# Interface edits in a minibinder against a Bacteroidales DUF2750 protein

The target was a DUF2750 domain-containing protein from Bacteroidales. Its site comprised strands bearing hydrophobic side chains, flanked by loops rich in polar and charged residues.

Target sequence: MNNSRIKNIVNLSAAERYGYFIRKVSDFEEVWGLKDKEGWALMGNNEQVLFPVWSEKEFAELCKWDNYQPNSIPLDDFIEKLLPKLEKDNVMLAVFPLSKGKGIIRTVQEIIADIERECEQYE

Starting 64-residue minibinder: MEEEFVKKLRELAEKHPGVRVTISPFDDDDDDDDNRFYWFKIVSDDYDDVSDFFRELLKALRKN

Co-folded model of the target and the binder:
């Protein structure tokens, strides 16, 4: 466990953590959320519902609450299965939230476009 | 006493007897405490019940 790396990344701004997220999920080809045996954790307020995501297990662990555990989703399943369901239900994404901040909020289409753009750079 | 979002979730869960909701505070350390985020989870054996619940929730949310 590299505590210094984790500290440096969590001290980035929300916008910087978003760019980091896009690069790492494109590289690792997996996305992390918080889950228990019954379902995924969500965030909500009076205005919107968000699905929280992280690029790595260690970052999701910083936000875990009660019985929720970090759980990975293959990138292909994220794009082809999860994101279409979120879009149908008008659920947006909270990208790389921390214990005291919700991160950058993005639509399903914004996330897809940014991941596709990042993946093109490796061709 | 309770935040409006939590009341909306509980009211909707009563209307959807196959749906169970877990709710927890999200500790956001900024000044937007009057519209704070909550962790929550929706559980049902029937996907259509979850989708209907989400649609009703989003309709009930204030758009400000």
């Amino acid at each position: 466990m590299n505590n210094s790396r984790i500290k440096n990344i969590v001290n980035l701004s929300a916008a910087e953590r978003y760019g980091y997220f896009i690069r790492k999920v494109s590289d690792f080809e997996e996305v992390w959320g918080l889950k228990d045996k019954e379902g995924w954790a969500l965030m909500g307020n009076n205005e919107q519902v968000l699905f929280p995501v992280w690029s790595e297990k260690e970052f999701a662990e910083l936000c875990k609450w009660d019985n929720y555990q970090p759980n990975s989703i293959p990138l292909d399943d994220f794009i082809e299965k999860l994101l279409p369901k979120l879009e149908k239900d008008n659920v947006m994404l909270a990208v790389f939230p921390l214990s005291k901040g919700k991160g950058i909020i993005r639509t399903v289409q914004e996330i897809i476009a940014d991941i596709e753009r990042e993946c093109e750079q490796y061709e | 006493m309770e935040e409006e979002f939590v009341k909306k979730l509980r009211e909707l869960a009563e209307k959807h007897p196959g749906v169970r909701v877990t709710i927890s505070p999200f500790d956001d350390d900024d000044d937007d405490d009057d519209n704070r985020f909550y962790w929550f989870k929706i559980v049902s054996d029937d996907y259509d019940d979850v989708s209907d619940f989400f649609r009703e929730l989003l309709k009930a949310l204030r758009k400000n």

The binder's second strand paired with the backbone of target Leu42 and Gly44, with further contacts from its first strand, an acidic loop and both helices. All structures and binding effects here were computed, and experiments might show otherwise. Each variant was built on and compared with the parent sequence, meaning the best design up to that point.

## 1. R20K and F40Q

The R20K/F40Q variant was predicted to bind far less avidly than the parent sequence and was dropped. Binder Arg20 had formed a salt bridge with target Glu38, while Phe40, on the second strand, had rested against target Leu42, Met43, Gly44 and Val49. The variant could not be placed reliably on the target. A polar glutamine probably suited that hydrophobic patch poorly, although the edits were not tested separately.

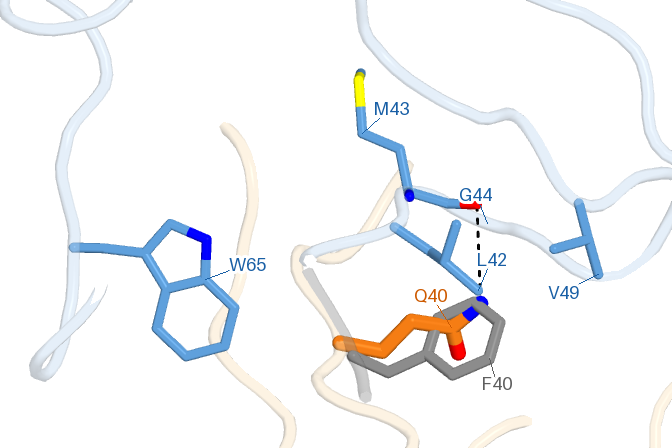
Binder edit F40Q, with the old side chain gray, the new one orange, and target Leu42, Met43, Gly44, Val49 and Trp65 blue. In every panel, a dashed line is a polar contact in that particular model; the description keeps to bonds found in a majority of the models.

## 2. F5I and Y38F

In the predictions, F5I with Y38F appeared to compromise binding, and neither was kept. Phe5, in the binder's first helix, had covered target Gly44, Asn45 and Asn46, and binder Tyr38 had shared a backbone hydrogen bond with that glycine. No dependable complex emerged. Branched isoleucine may have fitted this stretch less well than a flat ring, but the lost tyrosine hydroxyl could also have mattered.

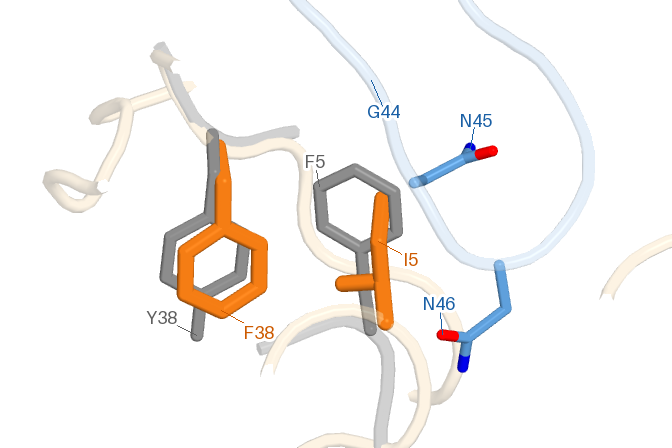
Binder edits F5I and Y38F with target Gly44, Asn45 and Asn46.

## 3. D29E and V50K

With D29E and V50K on the binder, predicted affinity increased, and this variant became the parent sequence. In the second helix, Val50 had made no lasting contact, whereas Lys50 formed a salt bridge with target Glu38 and hydrogen-bonded to its backbone. In the binder loop, Asp29 had leaned on target Lys100, and Glu29 instead bonded to it backbone to backbone. These gains apparently outweighed losses elsewhere, including the salt bridge from binder Lys41 to target Glu38.

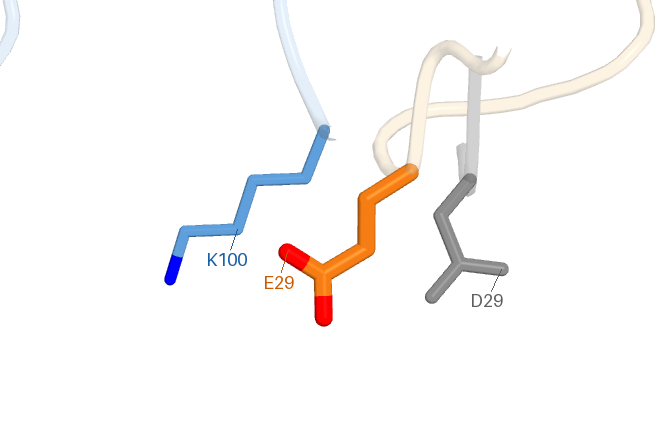
Binder edit D29E with target Lys100.

## 4. F5L, E29D and F40Y

The F5L/E29D/F40Y variant was expected to bind far less avidly than the parent sequence and was discarded. It altered the binder rings lying against target Gly44 and reverted the loop residue bonded to target Lys100. Its binding geometry was too uncertain to interpret. Tyrosine may have pushed a hydroxyl into the nonpolar surface around target Leu42 and Val49, though either other edit could have contributed.

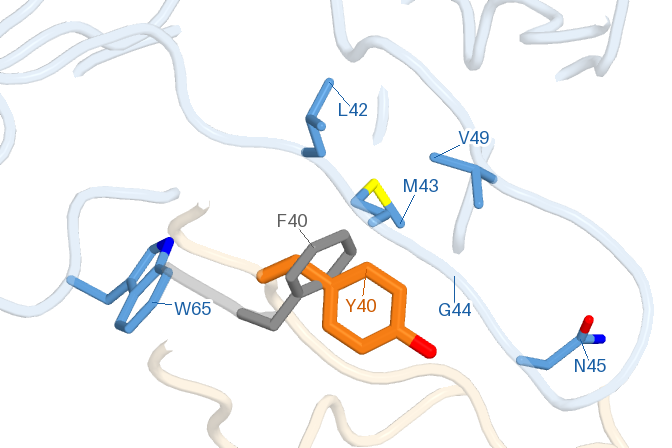
Binder edit F40Y with target Leu42 through Asn45, Val49 and Trp65.

## 5. F26Q, W39L and F40L

As modelled, F26Q, W39L and F40L appeared to weaken binding and were not retained. Binder Gln26 lost the loop phenylalanine's contacts with target Met43, Gly101 and Lys102. On the binder strand, Leu39 touched target Trp65 and Tyr68 but gave up the tryptophan's reach to Ala41, Met43 and Pro52. Binder Leu40 kept its backbone pairing but lost target Met43 and Val49. The binder shifted, plausibly because the smaller side chains left target Met43 uncovered.

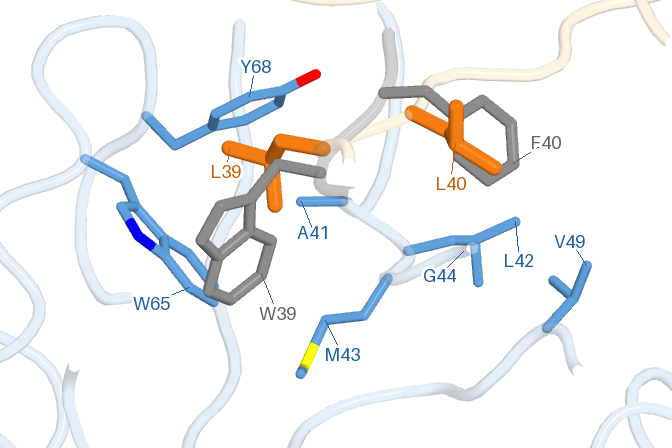
Binder edits W39L and F40L with target Ala41 through Gly44, Val49, Trp65 and Tyr68.

## 6. E4K and K59E

With E4K and K59E, computed affinity rose relative to the parent sequence, and both edits were carried forward. Binder position 4, in the first helix, touched target Asn46 before and after, while position 59, in the second, had no persistent contact in either form. Binder Lys41 gained a hydrogen bond to target Asn67, but contacts at the edited positions did not explain the improvement.

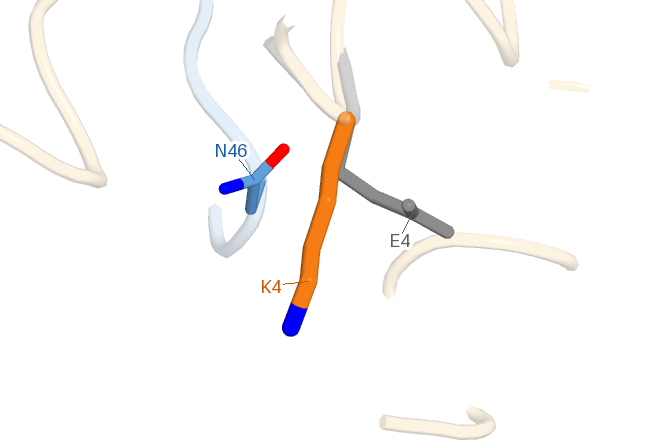
Binder edit E4K with target Asn46.

## 7. F26Y and K50Q

The F26Y/K50Q variant was predicted to bind less avidly than the parent sequence, which stood. Binder Tyr26 stayed against target Met43 and Lys102 and added hydrogen bonds to the backbone of Leu98 and Gly101. Neutral Gln50, however, lost the binder lysine's bonds to target Glu38. Losing that charge pair may have cost more than the tyrosine supplied.

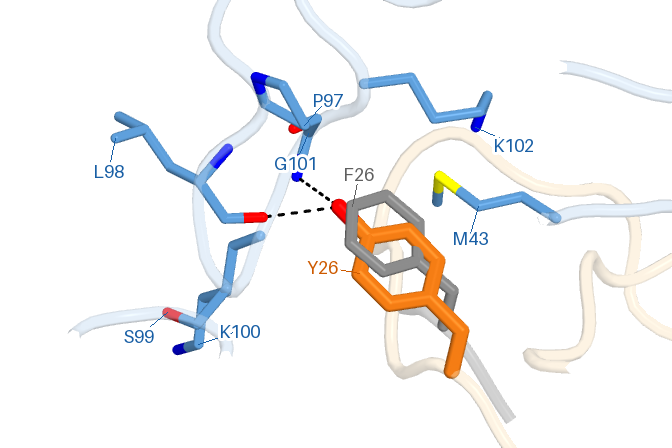
Binder edit F26Y with target Met43 and Pro97 through Lys102.

## 8. D27S and I42N

In the predictions, D27S with I42N appeared to compromise binding severely, and both were dropped. Binder position 27 only grazed the target loop around Lys100 in either form. On the second strand, Ile42 had brushed target Glu38, whereas Asn42 paired with the backbone of target Trp40 and touched Leu42. Elsewhere, binder Lys41 exchanged target Asp66 for Glu38 as a salt-bridge partner, and binder Phe37 lost target Gln48. These mixed changes did not account for so large a decline.

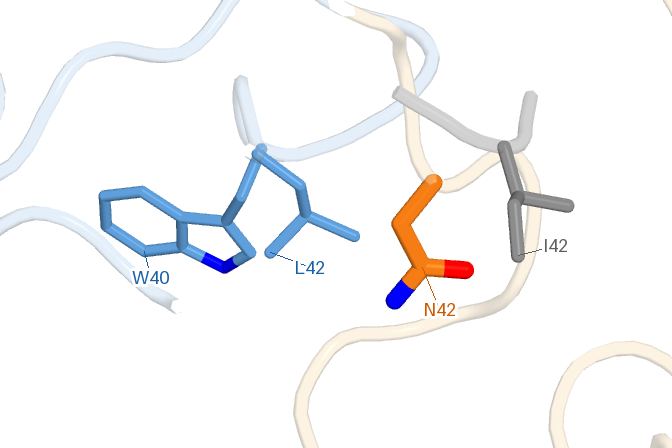
Binder edit I42N with target Trp40 and Leu42, the old binder overlaid on the new pose.

## 9. D31P and K50R

With D31P and K50R, predicted affinity decreased, leaving the parent sequence in place. Proline removed the salt bridge between binder loop residue Asp31 and target Lys102, and nearby binder Asp28 lost its hydrogen bond to that lysine's backbone. Binder Arg50 still bonded to the backbone of target Glu38 but formed no salt bridge. Weaker charge pairing at both sites was a plausible cause.

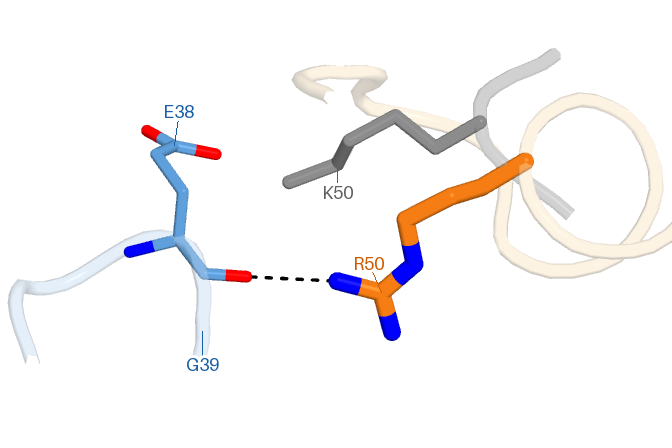
Binder edit K50R with target Glu38 and Gly39.

## 10. N35S and K50R

The N35S/K50R variant was expected to bind less avidly than the parent sequence and was set aside. Binder loop residue Asn35 had hydrogen-bonded to both the backbone and side chain of target Asn46, whereas Ser35 merely skimmed target Asn45 and Glu47. This time binder Arg50 kept the salt bridge to target Glu38 but lost the backbone bond. Serine was perhaps too short, and arginine again reproduced only part of lysine's role.

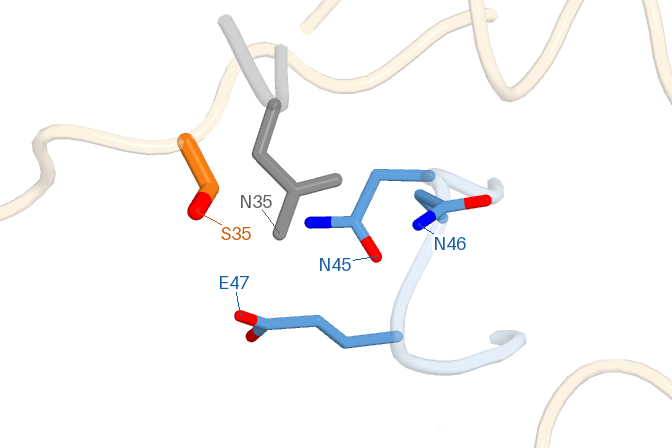
Binder edit N35S with target Asn45, Asn46 and Glu47.

## 11. E29D, F37A and K50L

As modelled, E29D, F37A and K50L appeared to weaken binding greatly, and none was kept. Binder Phe37, just before the second strand, had nestled among target Met43, Gly44, Asn45, Gln48, Leu50 and Lys102. Alanine scarcely reached this surface, probably leaving a gap. Binder Leu50 also lost the bonds to target Glu38, and closer contact between binder Asp29 and target Lys100 evidently did not compensate.

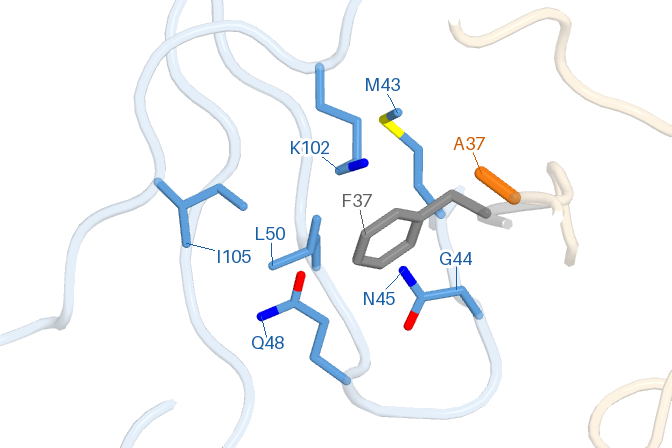
Binder edit F37A with target Met43 through Asn45, Gln48, Leu50, Lys102 and Ile105.

## 12. F5Y and D27E

With F5Y and D27E, computed affinity fell sharply, and the parent sequence was retained. Binder Tyr5 preserved the phenylalanine's contacts with target Gly44 through Asn46. Binder position 27, previously in glancing contact, gained a backbone hydrogen bond with target Gly101. Although binder Lys41 no longer rested on target Glu38, the contacts offered no clear explanation for the large loss.

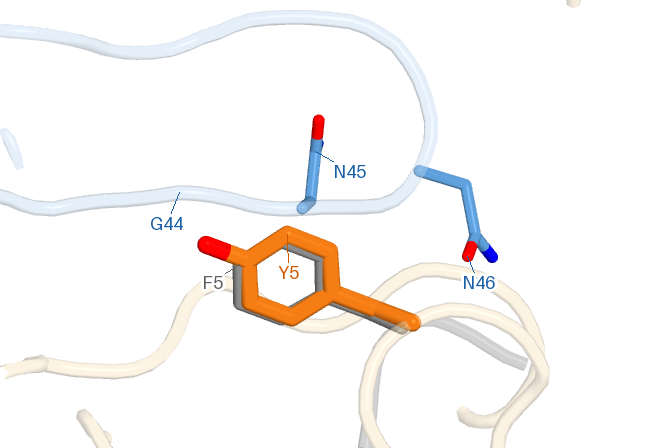
Binder edit F5Y with target Gly44, Asn45 and Asn46.

## 13. N35K, F37L and W39P

The N35K/F37L/W39P variant was predicted to bind far less avidly than the parent sequence and was discarded. Binder Lys35 traded the hydrogen bonds to target Asn46 for a backbone bond to Asn45, and binder Leu37 fell short of target Gln48 and Leu50. Of the tryptophan's target partners, binder Pro39 kept only Trp65, and the binder moved on the site. Proline, which lacks a backbone amide hydrogen, may also have distorted the pairing strand.

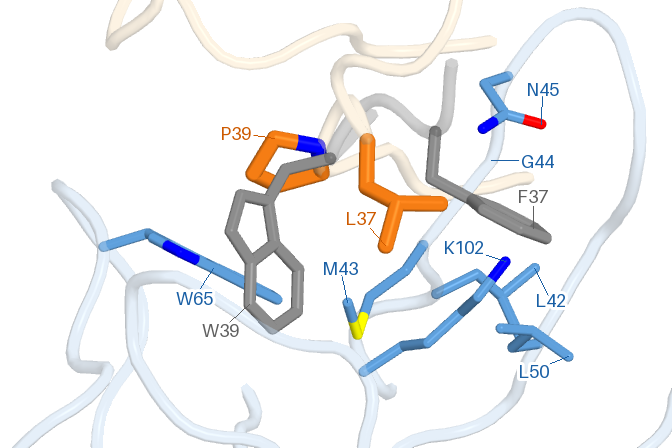
Binder edits F37L and W39P with target Leu42 through Asn45, Leu50, Trp65 and Lys102.

## 14. S24A, F54Y and L61V

In the predictions, S24A, F54Y and L61V appeared to boost binding, and all entered the parent sequence. Ala24, on the binder's first strand, lay against target Trp65 as serine had. In the second helix, Tyr54 kept target Leu42 but lost Val49, while Val61 retained leucine's contacts with target Asn46 through Gln48. Binder Asn35 exchanged a hydrogen bond to target Asn46 for one to Glu47, and binder Asn64 reached target Asn46. Nonpolar alanine may have suited the tryptophan ring, but no single edit could be credited.

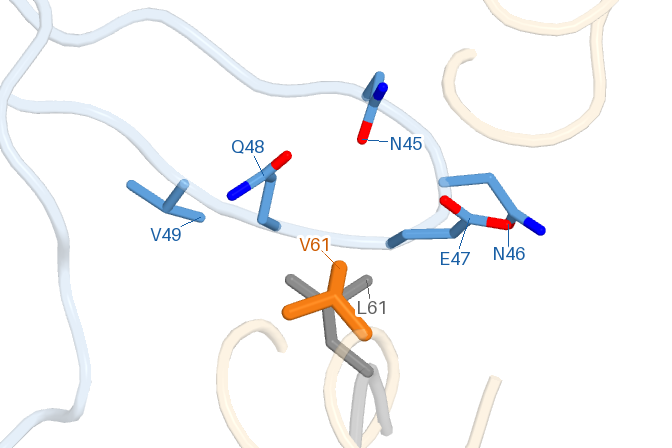
Binder edit L61V with target Asn45 through Val49.

## 15. I23S, D30E and N35K

With I23S, D30E and N35K, predicted affinity decreased, and the edits were dropped. Binder position 23 still only brushed target Trp65, and loop position 30 remained unengaged. Binder Lys35 formed a salt bridge with target Glu47 but lost the asparagine's bond to the backbone of target Asn46. Binder Lys4 and Asn64 also withdrew from Asn46, suggesting that the new charge pair did not make up for a looser fit.

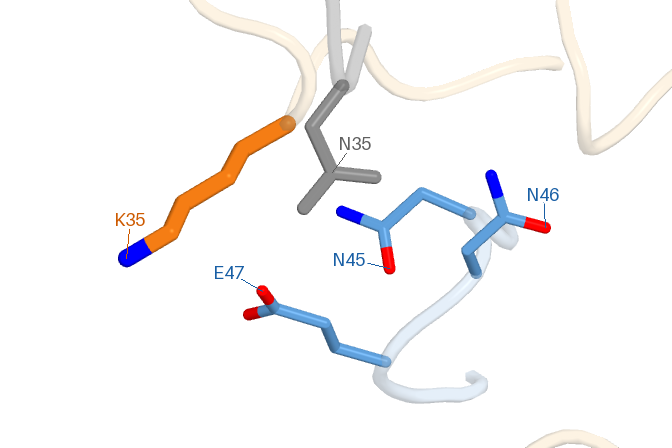
Binder edit N35K with target Asn45, Asn46 and Glu47.

## 16. I23S, D33I and F37L

The I23S/D33I/F37L variant was expected to bind far less avidly than the parent sequence and was not adopted. Binder Leu37 again missed target Gln48 and Leu50, while loop position 33 made no stable contact before or after. As in the previous variant carrying I23S, binder Thr22 lost target Trp65. Incomplete filling at position 37 and a disturbed first strand may both have contributed.

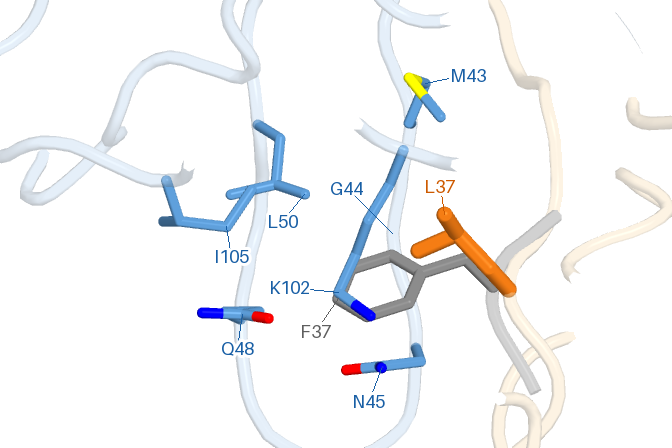
Binder edit F37L with target Met43 through Asn45, Gln48, Leu50, Lys102 and Ile105.

## Final design and target preferences

Variant 14 was the best overall and was predicted to bind far better than the starting design. It carried E4K, S24A, D29E, V50K, F54Y, K59E and L61V.

Final sequence: MEEKFVKKLRELAEKHPGVRVTIAPFDDEDDDDDNRFYWFKIVSDDYDDKSDFYRELLEAVRKN

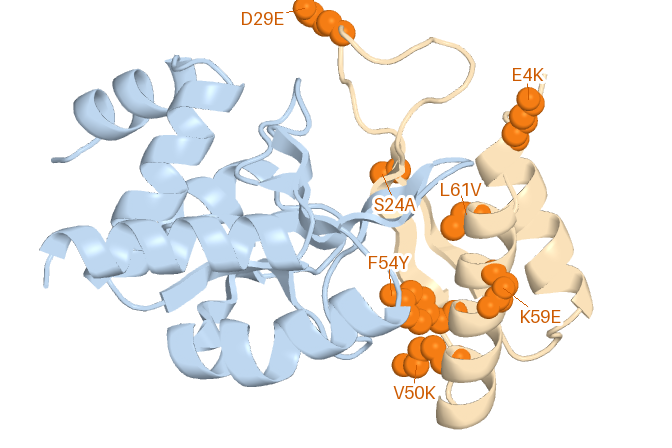
The final complex, with the target pale blue, the binder pale orange and side chains that differ from the start as orange spheres.

Because edits always came in groups, preferences at individual positions remained inferences. The predictions favored a binder strand paired with target Leu42 and Gly44 and surrounded by large aromatic side chains. Binder Phe26, Phe37, Trp39 and Phe40 gathered around target Met43, and binder Phe5 covered target Gly44 through Asn46. Around this core, they favored binder Lys50 opposite target Glu38, acidic loop residues such as Asp31 facing target Lys102, and binder Asn35 hydrogen-bonded to the target's Asn46 loop.

The predictions disfavored variants that shrank those aromatic residues, put tyrosine at binder positions 5, 26 or 40, or placed proline in the pairing strand. They also argued against making binder Ile23 or Ile42 polar, and against replacing Asn35 or Lys50, even when arginine preserved the lysine's charge.